The target is a MaoC family dehydratase from Chloroflexota, possibly one domain of a larger protein. Its site pairs the exposed edge of a β-strand with neighboring helices and loops. The binder is a 66-residue minibinder.

Target sequence: MQDAAIDLGSWQITADGVREYLDAVGDTSPVYLETRTPPPLMLTARVVGLLLERLSLPDGAIHSLQDVETVNAPPIGGEVSATARLEPARERVGMRFLTVHYSVADANRGCPLQRGKTTVLLPAAADGGDGSADDSR

Starting binder: MARDRYRFIFTNEPGAVTVRVSLNGRLVLTVRIPGADDPRRLTRELLVRQLDSVAGSVQRLLRRFR

Predicted complex (target, then binder):
């Protein structure tokens, strides 16, 4: 299957957003606000959240691998945009998995900031679902 | 700015997820996170919690190397 491009939109990097992220991850360092540079994995967290909003994953899907390549950093106050490309689901060694490749770019400068890959293991096709739901307590 | 490559490998066990984080091919962190009762379930909130928990540890670790 060809391009399954997903537009994840754009957003502004704000000091309040960085404070909120640092609070959520329990990082008390002042270095990011002092240097006006967001933590790199803040971008990753936002992208993964957006992917989960866009994708309708079946119950029992498991996050198995996350790759992140940092290329550059946006300034706090800057704007970034993200896109993703969905690979067709694959089977390997009797397991089904879904891979999504994403990229984040500086909306103002056009340069790449981050690339990554999210891999999710999917539950076995067809027969397994209903009994598990009844047994889940 | 130098390129850094992270790899997070999640190993799901009953009641927990172990996350191994490599930076540029070198294992730098292993974290065990209590998970949902059914490790086969993925929810948006659980995934975000797992990434946020690991991200904080990684960010703190990387600052010490720089």
């Amino acid at each position: 299957m060809q391009d399954a491009a997903i537009d994840l939109g754009s957003w502004q990097i704000t000091a309040d957003g960085v404070r909120e992220y640092l609070d959520a991850v329990g990082d008390t360092s002042p270095v990011y606000l002092e240097t006006r540079t967001p933590p790199p994995l803040m971008l990753t967290a936002r992208v993964v959240g957006l992917l989960l909003e866009r994708l309708s994953l079946p119950d029992g899907a498991i996050h198995s691998l996350q790759d992140v390549e940092t290329v550059n950093a946006p300034p706090i106050g800057g704007e970034v945009s993200a896109t993703a490309r969905l690979e067709p689901a694959r089977e390997r060694v009797g397991m089904r998995f879904l891979t999504v490749h994403y990229s984040v770019a500086d909306a103002n400068r056009g340069c790449p900031l981050q690339r990554g890959k999210t891999t999710v293991l999917l539950p076995a096709a067809a027969d397994g679902g209903d009994g598990s739901a009844d047994d889940s307590r | 700015m130098a390129r850094d490559r992270y790899r997070f490998i999640f190993t799901n066990e009953p009641g927990a997820v172990t996350v191994r984080v490599s930076l540029n091919g070198r294992l730098v962190l292993t974290v065990r996170i209590p998970g949902a009762d059914d490790p086969r379930r993925l929810t948006r909130e659980l995934l975000v919690r797992q990434l946020d928990s690991v991200a904080g540890s990684v960010q703190r670790l990387l600052r010490r190397f720089r």

Every structure here, and every effect on binding, is computed rather than measured. At the start, the binder's first strand runs along target residues Ser64 to Val68, while its helix lies across target Leu52, Val48 and Leu41 and reaches Asp27. Each variant is made from the running best and compared with it. Mutations always refer to the binder.

## Variant 1: L47Q

After L47Q, the predicted affinity for the target is about the same. The helix leucine packs against target Val48, Leu52 and His63. Glutamine gives up Val48 but hydrogen-bonds to the backbone of target Ala61, while binder Arg44 loses a salt bridge. Gains and losses seem to cancel, so we keep the starting design.

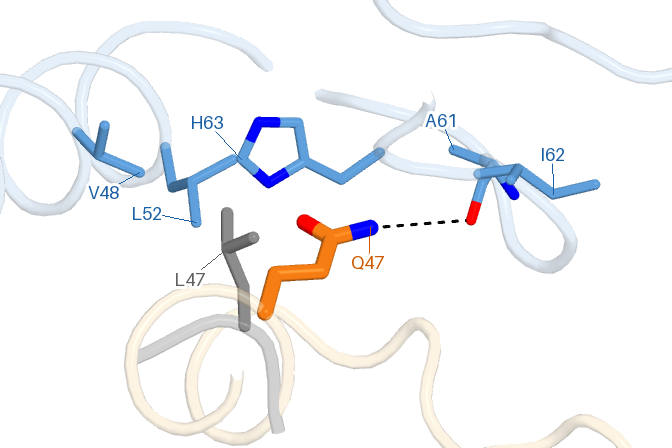
L47Q near target Val48, Leu52, Ala61 and His63, with the old side chain gray, the new one orange and target residues blue. Dashes in these pictures mark polar contacts in a single prediction; a bond that most other predictions lack is treated as absent in the text.

## Variant 2: R44P

Per the model, R44P probably enhances recognition of the target. Arginine, near the start of the binder's helix, touches target Leu52 and forms a salt bridge with Glu53. Proline keeps only Leu52, and binder Leu42 gains a backbone hydrogen bond to target Gly60. A compact nonpolar residue may suit this spot better than a long charged one. This becomes the running best.

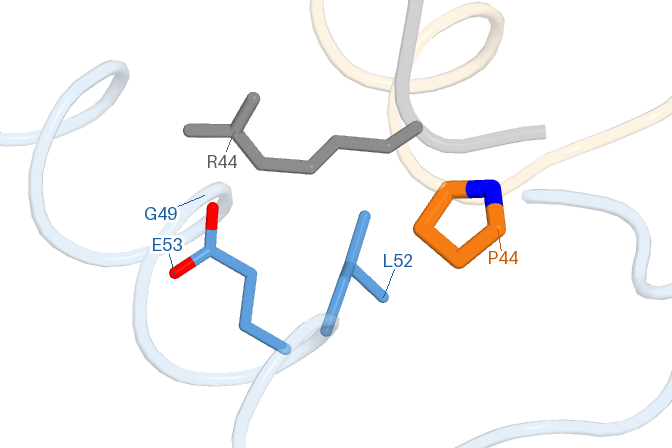
R44P beside target Gly49, Leu52 and Glu53.

## Variant 3: F10Q and V48Y

In the calculation, F10Q with V48Y appears to compromise binding severely. Binder Phe10 had rested on target His63 and Ser64, and binder Val48 on the target's own Val48. Now no reliable pose emerges, so we cannot tell whether the lost ring or the bulky tyrosine is responsible.

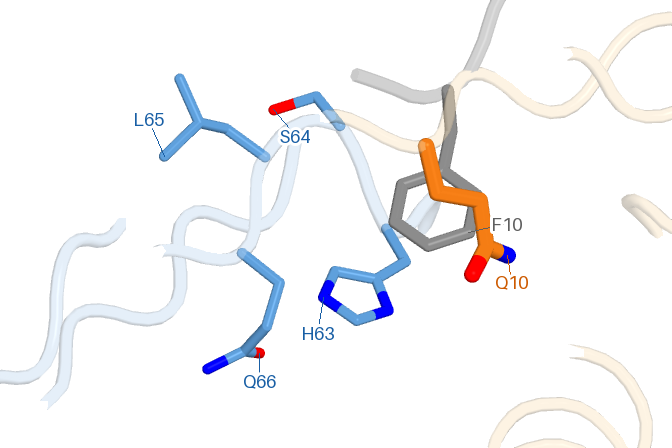
F10Q, laid onto the earlier pose, beside target His63 to Gln66.

## Variant 4: R7N and P44W

After R7N and P44W, the predicted affinity is lower. On the binder's strand, asparagine replaces arginine's salt bridge to target Asp67 with a hydrogen bond. Tryptophan spreads beyond target Leu52 to Val48, Leu57, Thr118 and Val120. That wider contact may not repay the lost charge pair, or may itself be a poor fit.

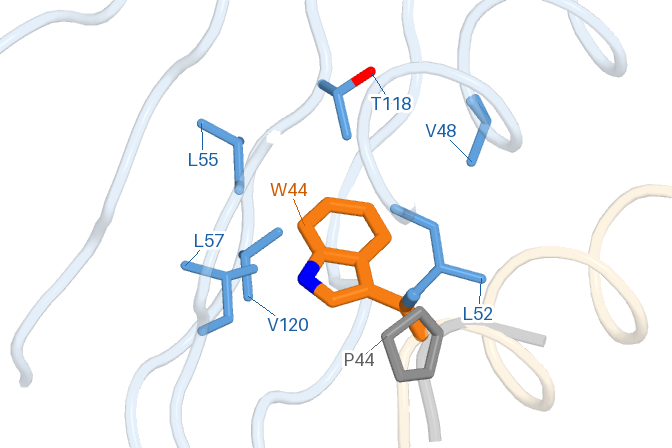
P44W among target Val48, Leu52, Leu57, Thr118 and Val120.

## Variant 5: M1H, R7E and I9H

Per the model, M1H, R7E and I9H together probably impair recognition greatly, and no pose can be trusted. Binder Met1 had touched target Asn72, and binder Ile9 only grazed target Ser64. Repulsion is a plausible cause, since R7E puts an acid where arginine paired with target Asp67, but the mutation is not isolated.

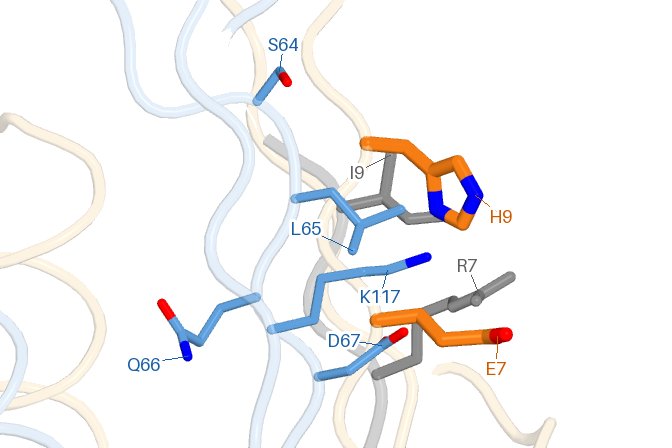
R7E and I9H, laid onto the earlier pose, near target Ser64, Leu65, Asp67 and Lys117.

## Variant 6: L42M and P44I

The pair L42M and P44I appears neutral for computed binding. Methionine keeps the binder loop's backbone hydrogen bond to target Gly60, and isoleucine sits on target Leu52 as proline does. So position 44 seems not to require proline specifically. The running best stays.

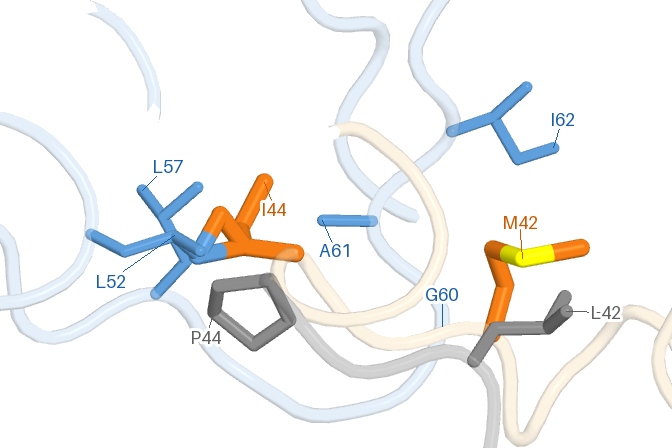
L42M and P44I near target Leu52, Gly60 and Ala61.

## Variant 7: R63K

After R63K, the modelled affinity is lower. Near the end of the binder's helix, lysine preserves the salt bridge to target Asp27 and the contact with Ser29, but loses the hydrogen bond to Tyr32. Charge alone seems insufficient: arginine's broad guanidinium group can serve both partners at once.

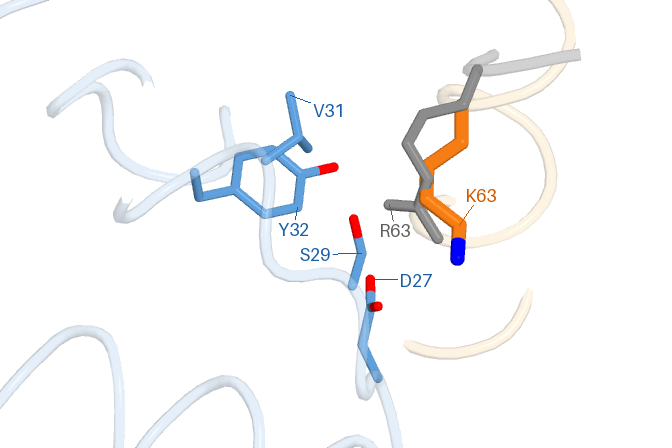
R63K beside target Asp27, Ser29 and Tyr32.

## Variant 8: Y6Q and L42V

Per the model, Y6Q with L42V probably impairs recognition. Glutamine keeps the strand's backbone pairing with target Val68 but loses tyrosine's packing against it. Valine touches target Ala61 and drops the loop's hydrogen bond to Gly60. Either loss could matter.

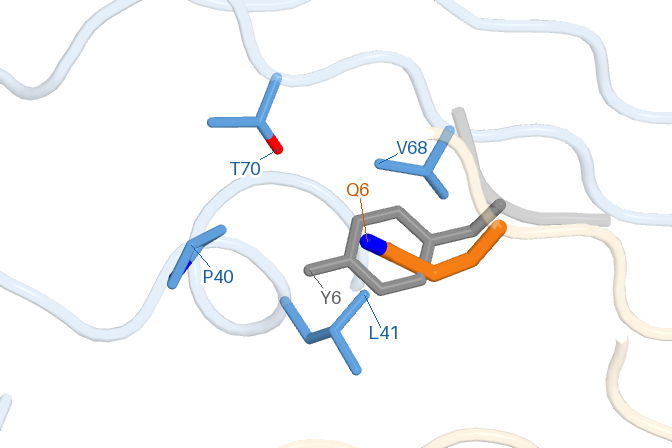
Y6Q near target Leu41, Val68 and Thr70.

## Variant 9: F10L

On its own, F10L appears to compromise predicted binding heavily. Phenylalanine packs on target His63 and Ser64, with its backbone bonded to Ser64. Leucine merely brushes Ser64 and Leu65, and that bond disappears. Since leucine is also hydrophobic, the ring's size and flat shape probably help seat the strand.

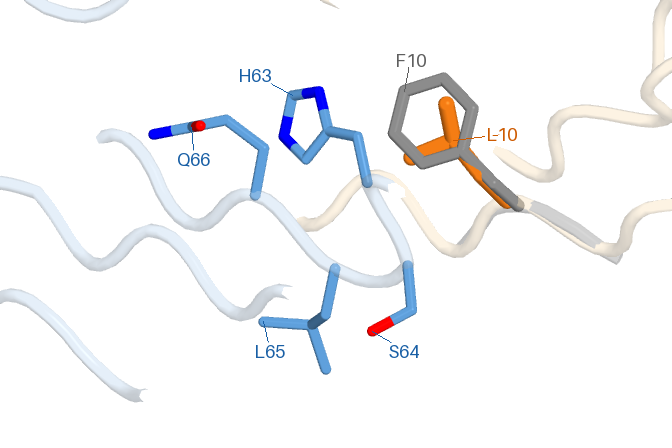
F10L beside target His63, Ser64, Leu65 and Gln66.

## Variant 10: N12P and Q59E

After N12P and Q59E, the predicted affinity is lower. Proline packs on target Ile62, which asparagine hardly reached, but it lacks a backbone NH and generally suits strands poorly. On the helix, glutamate trades glutamine's contacts with target Asp27 and Pro39 for a hydrogen bond to the Leu41 backbone. We cannot separate the two effects.

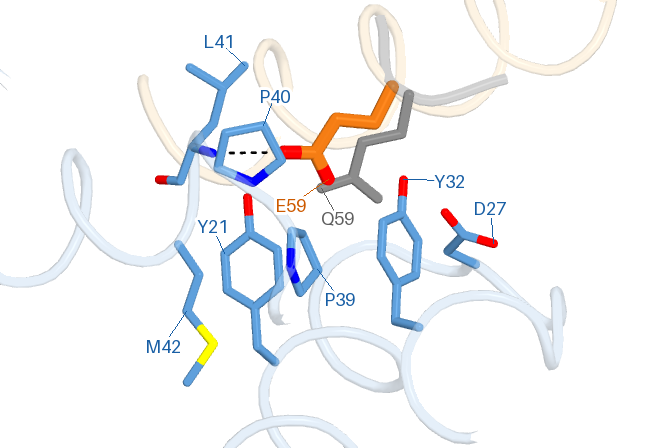
Q59E near target Tyr21, Asp27, Pro39 and Leu41.

## Variant 11: F8Y and L42V

Per the model, F8Y with L42V probably impairs recognition severely. The pose shifts: residue 8 still touches target Leu41, but its backbone pairs with Val68 instead of Gln66. Valine again loses the bond to target Gly60, and binder Arg3 loses its salt bridge to target Glu69. The added hydroxyl may sit badly on a nonpolar patch, though valine could share the blame.

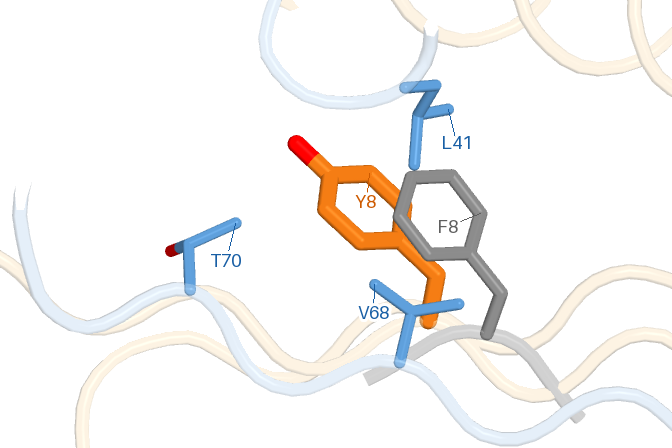
F8Y near target Leu41, Val68 and Thr70, with the old binder laid onto the new pose.

## Variant 12: L51F and Q59E

In the calculation, L51F with Q59E appears to boost binding. Leucine at 51 packs only on target Thr44; phenylalanine also reaches Ala45, His63 and Gln66, bridging the target's helix and strand. Glutamate hydrogen-bonds to target Tyr21 and the Leu41 backbone and packs against Pro39 and Pro40, despite the like charge of nearby Asp27.

Q59E gave no gain alongside N12P, which hints that the ring matters, though neither mutation is tested alone. Both enter the running best.

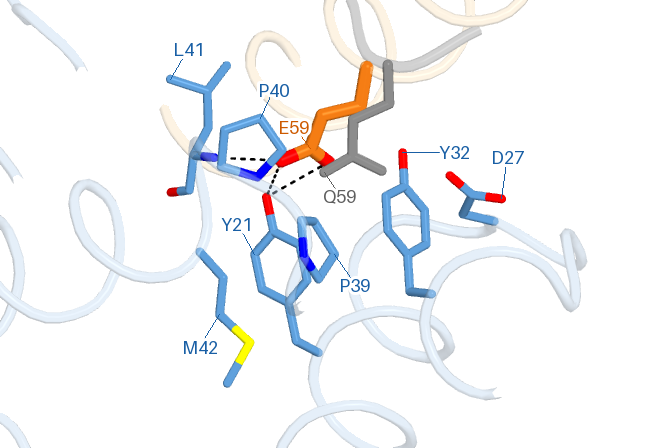
Q59E among target Tyr21, Asp27, Pro39, Pro40 and Leu41.

## Variant 13: N12I and E59R

After N12I and E59R, the predicted affinity is far lower. Isoleucine exchanges contact with target Ile62 for His63 and Ser64, pairing with the Ser64 backbone. Arginine gains a salt bridge to target Asp27 but leaves Pro39, Pro40 and Leu41, while binder Phe51 loses target His63. Matching the nearby charge may be worth less than the fit it displaces.

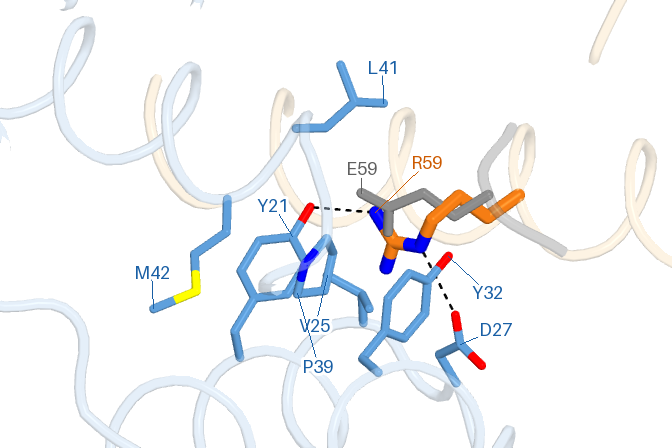
E59R near target Tyr21, Asp27, Tyr32 and Leu41.

## Variant 14: R40H and A55S

Per the model, R40H with A55S probably impairs recognition greatly. Loop residue 40 scarcely meets the target in either form. Serine keeps alanine's contact with target Leu41 and adds a hydrogen bond to Tyr21, while binder Arg60 loses its bond to target Gly26. A hydroxyl may be unwelcome here, but the contacts do not explain so large a drop.

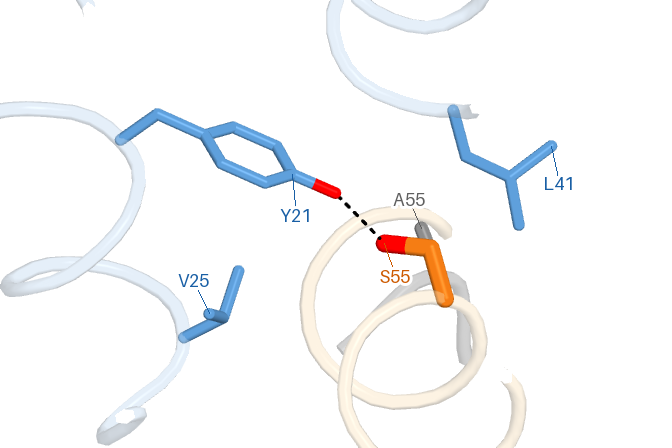
A55S beside target Tyr21, Val25 and Leu41.

## Variant 15: F51A, A55W and E59Y

Together, F51A, A55W and E59Y appear to compromise computed binding badly. Alanine vacates the phenylalanine's site, and tryptophan takes over target Thr44, Ala45 and Gln66, but not His63. Tyrosine bonds to target Tyr32 in place of Tyr21 and the Leu41 backbone. Moving the bulk one helical turn seems a poor substitute, although all three changes could contribute.

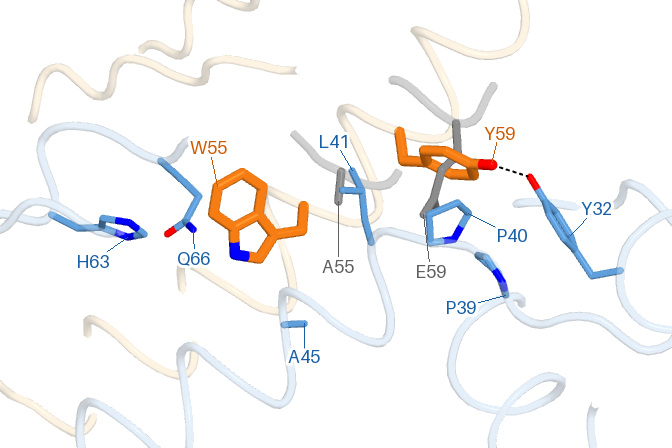
E59Y and A55W near target Tyr32, Pro39, Leu41, Ala45 and Gln66.

## Variant 16: D4T, P44W and R60G

After D4T, P44W and R60G, the modelled affinity is far lower. Threonine preserves the bonds to target Thr70, and tryptophan presses on target Leu52 and Leu57, which proline now only grazes. Glycine removes arginine's hydrogen bonds to the backbone of target Val25 and Gly26, and binder Glu59 loses target Tyr21. Glycine may also loosen the helix.

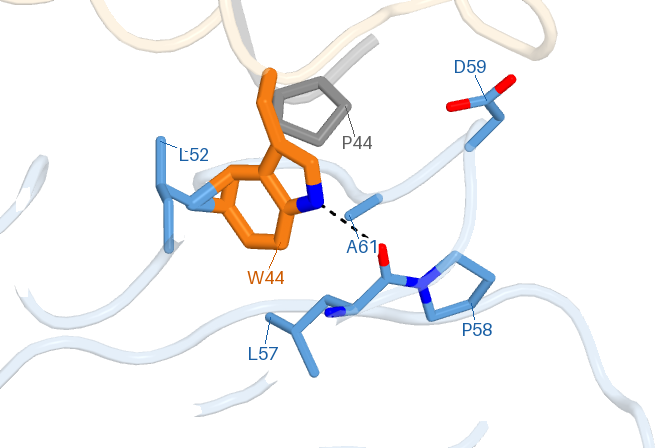
P44W beside target Leu52, Leu57 and Asp59.

## Variant 17: N12T, L47Q and D52V

Per the model, N12T, L47Q and D52V together probably enhance recognition. Threonine, a good strand former, keeps target Ile62, bonds to the His63 backbone and pairs with Ser64. Glutamine exchanges leucine's packing on target Leu52, Ala61 and His63 for backbone hydrogen bonds to the latter two and contact with Ile62. Valine, like aspartate before it, only skims target Tyr21, Val25 and Ala45, but removes a charge from mostly nonpolar surroundings.

The strand also changes register, with binder Tyr6 now pairing with target Thr70. L47Q alone was neutral in an earlier background, so the gain may depend on its partners. All three are carried forward.

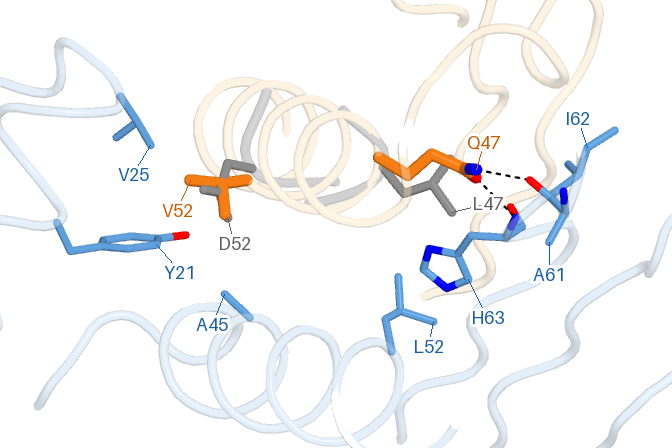
L47Q and D52V near target Tyr21, Val25, Ala45, Ala61, Ile62 and His63.

## Variant 18: R7M, Q47K and R60A

In the calculation, R7M, Q47K and R60A together appear to compromise binding. Methionine touches target Leu65 and Asp67 but cannot form arginine's salt bridge. Lysine keeps the bond to target Ala61 and loses the one to His63, and alanine gives up the bond to target Val25. Each removes a polar link, and the cost may be shared.

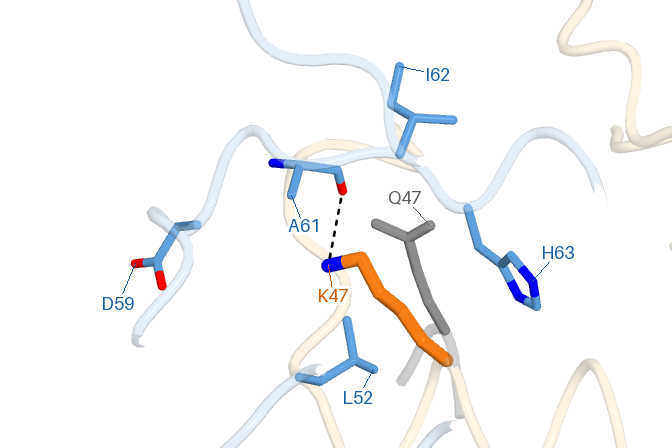
Q47K near target Leu52, Ala61, Ile62 and His63.

## Variant 19: T11A

After T11A, the predicted affinity is essentially unchanged. Threonine only grazes target Ser64, and alanine lightly touches Ser64 and Leu65. This strand side chain seems to contribute little, and we keep threonine.

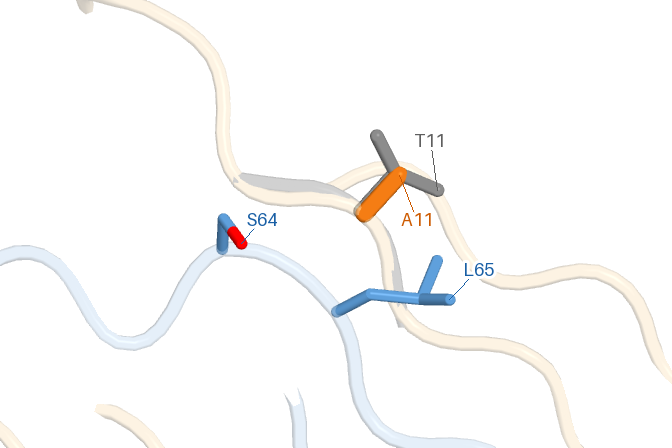
T11A beside target Ser64 and Leu65.

## The resulting design

The overall best is variant 17, carrying N12T, R44P, L47Q, L51F, D52V and Q59E. It is predicted to bind far better than the starting design, with a confidently modelled interface.

Final binder: MARDRYRFIFTTEPGAVTVRVSLNGRLVLTVRIPGADDPRRLTPELQVRQFVSVAGSVERLLRRFR

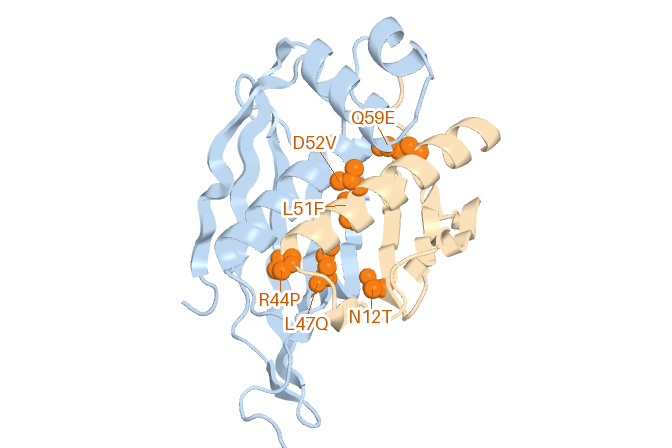
The final complex, with the target pale blue, the binder pale orange and side chains that differ from the start as orange spheres.

## What this target wants

The predictions favor a binder strand paired along the target's edge, with binder Tyr6, Phe8, Phe10 and Thr12 opposite target Thr70, Val68, Gln66 and Ser64. In this final register, both phenylalanines pack on target Leu41, and binder Arg7 forms a salt bridge with target Asp67.

On the binder's helix, they favor a compact nonpolar residue at 44, glutamine at 47 for the target backbone at Ala61 and His63, and an aromatic ring at 51 between the target's helix and strand. Valine at 52 and alanine at 55 accompany them. Glutamate at 59 bonds to target Tyr21 and the Leu41 backbone, and arginines at 60 and 63 hold the region around target Asp27.

The clearest things to avoid are leucine at binder position 10 and lysine at 63, each predicted to weaken binding by itself. Valine at 42, tryptophan at 44, and replacements of Arg7, Ala55 or Arg60 also look unfavorable, though that evidence, like the support for most of the retained mutations, comes only from combinations.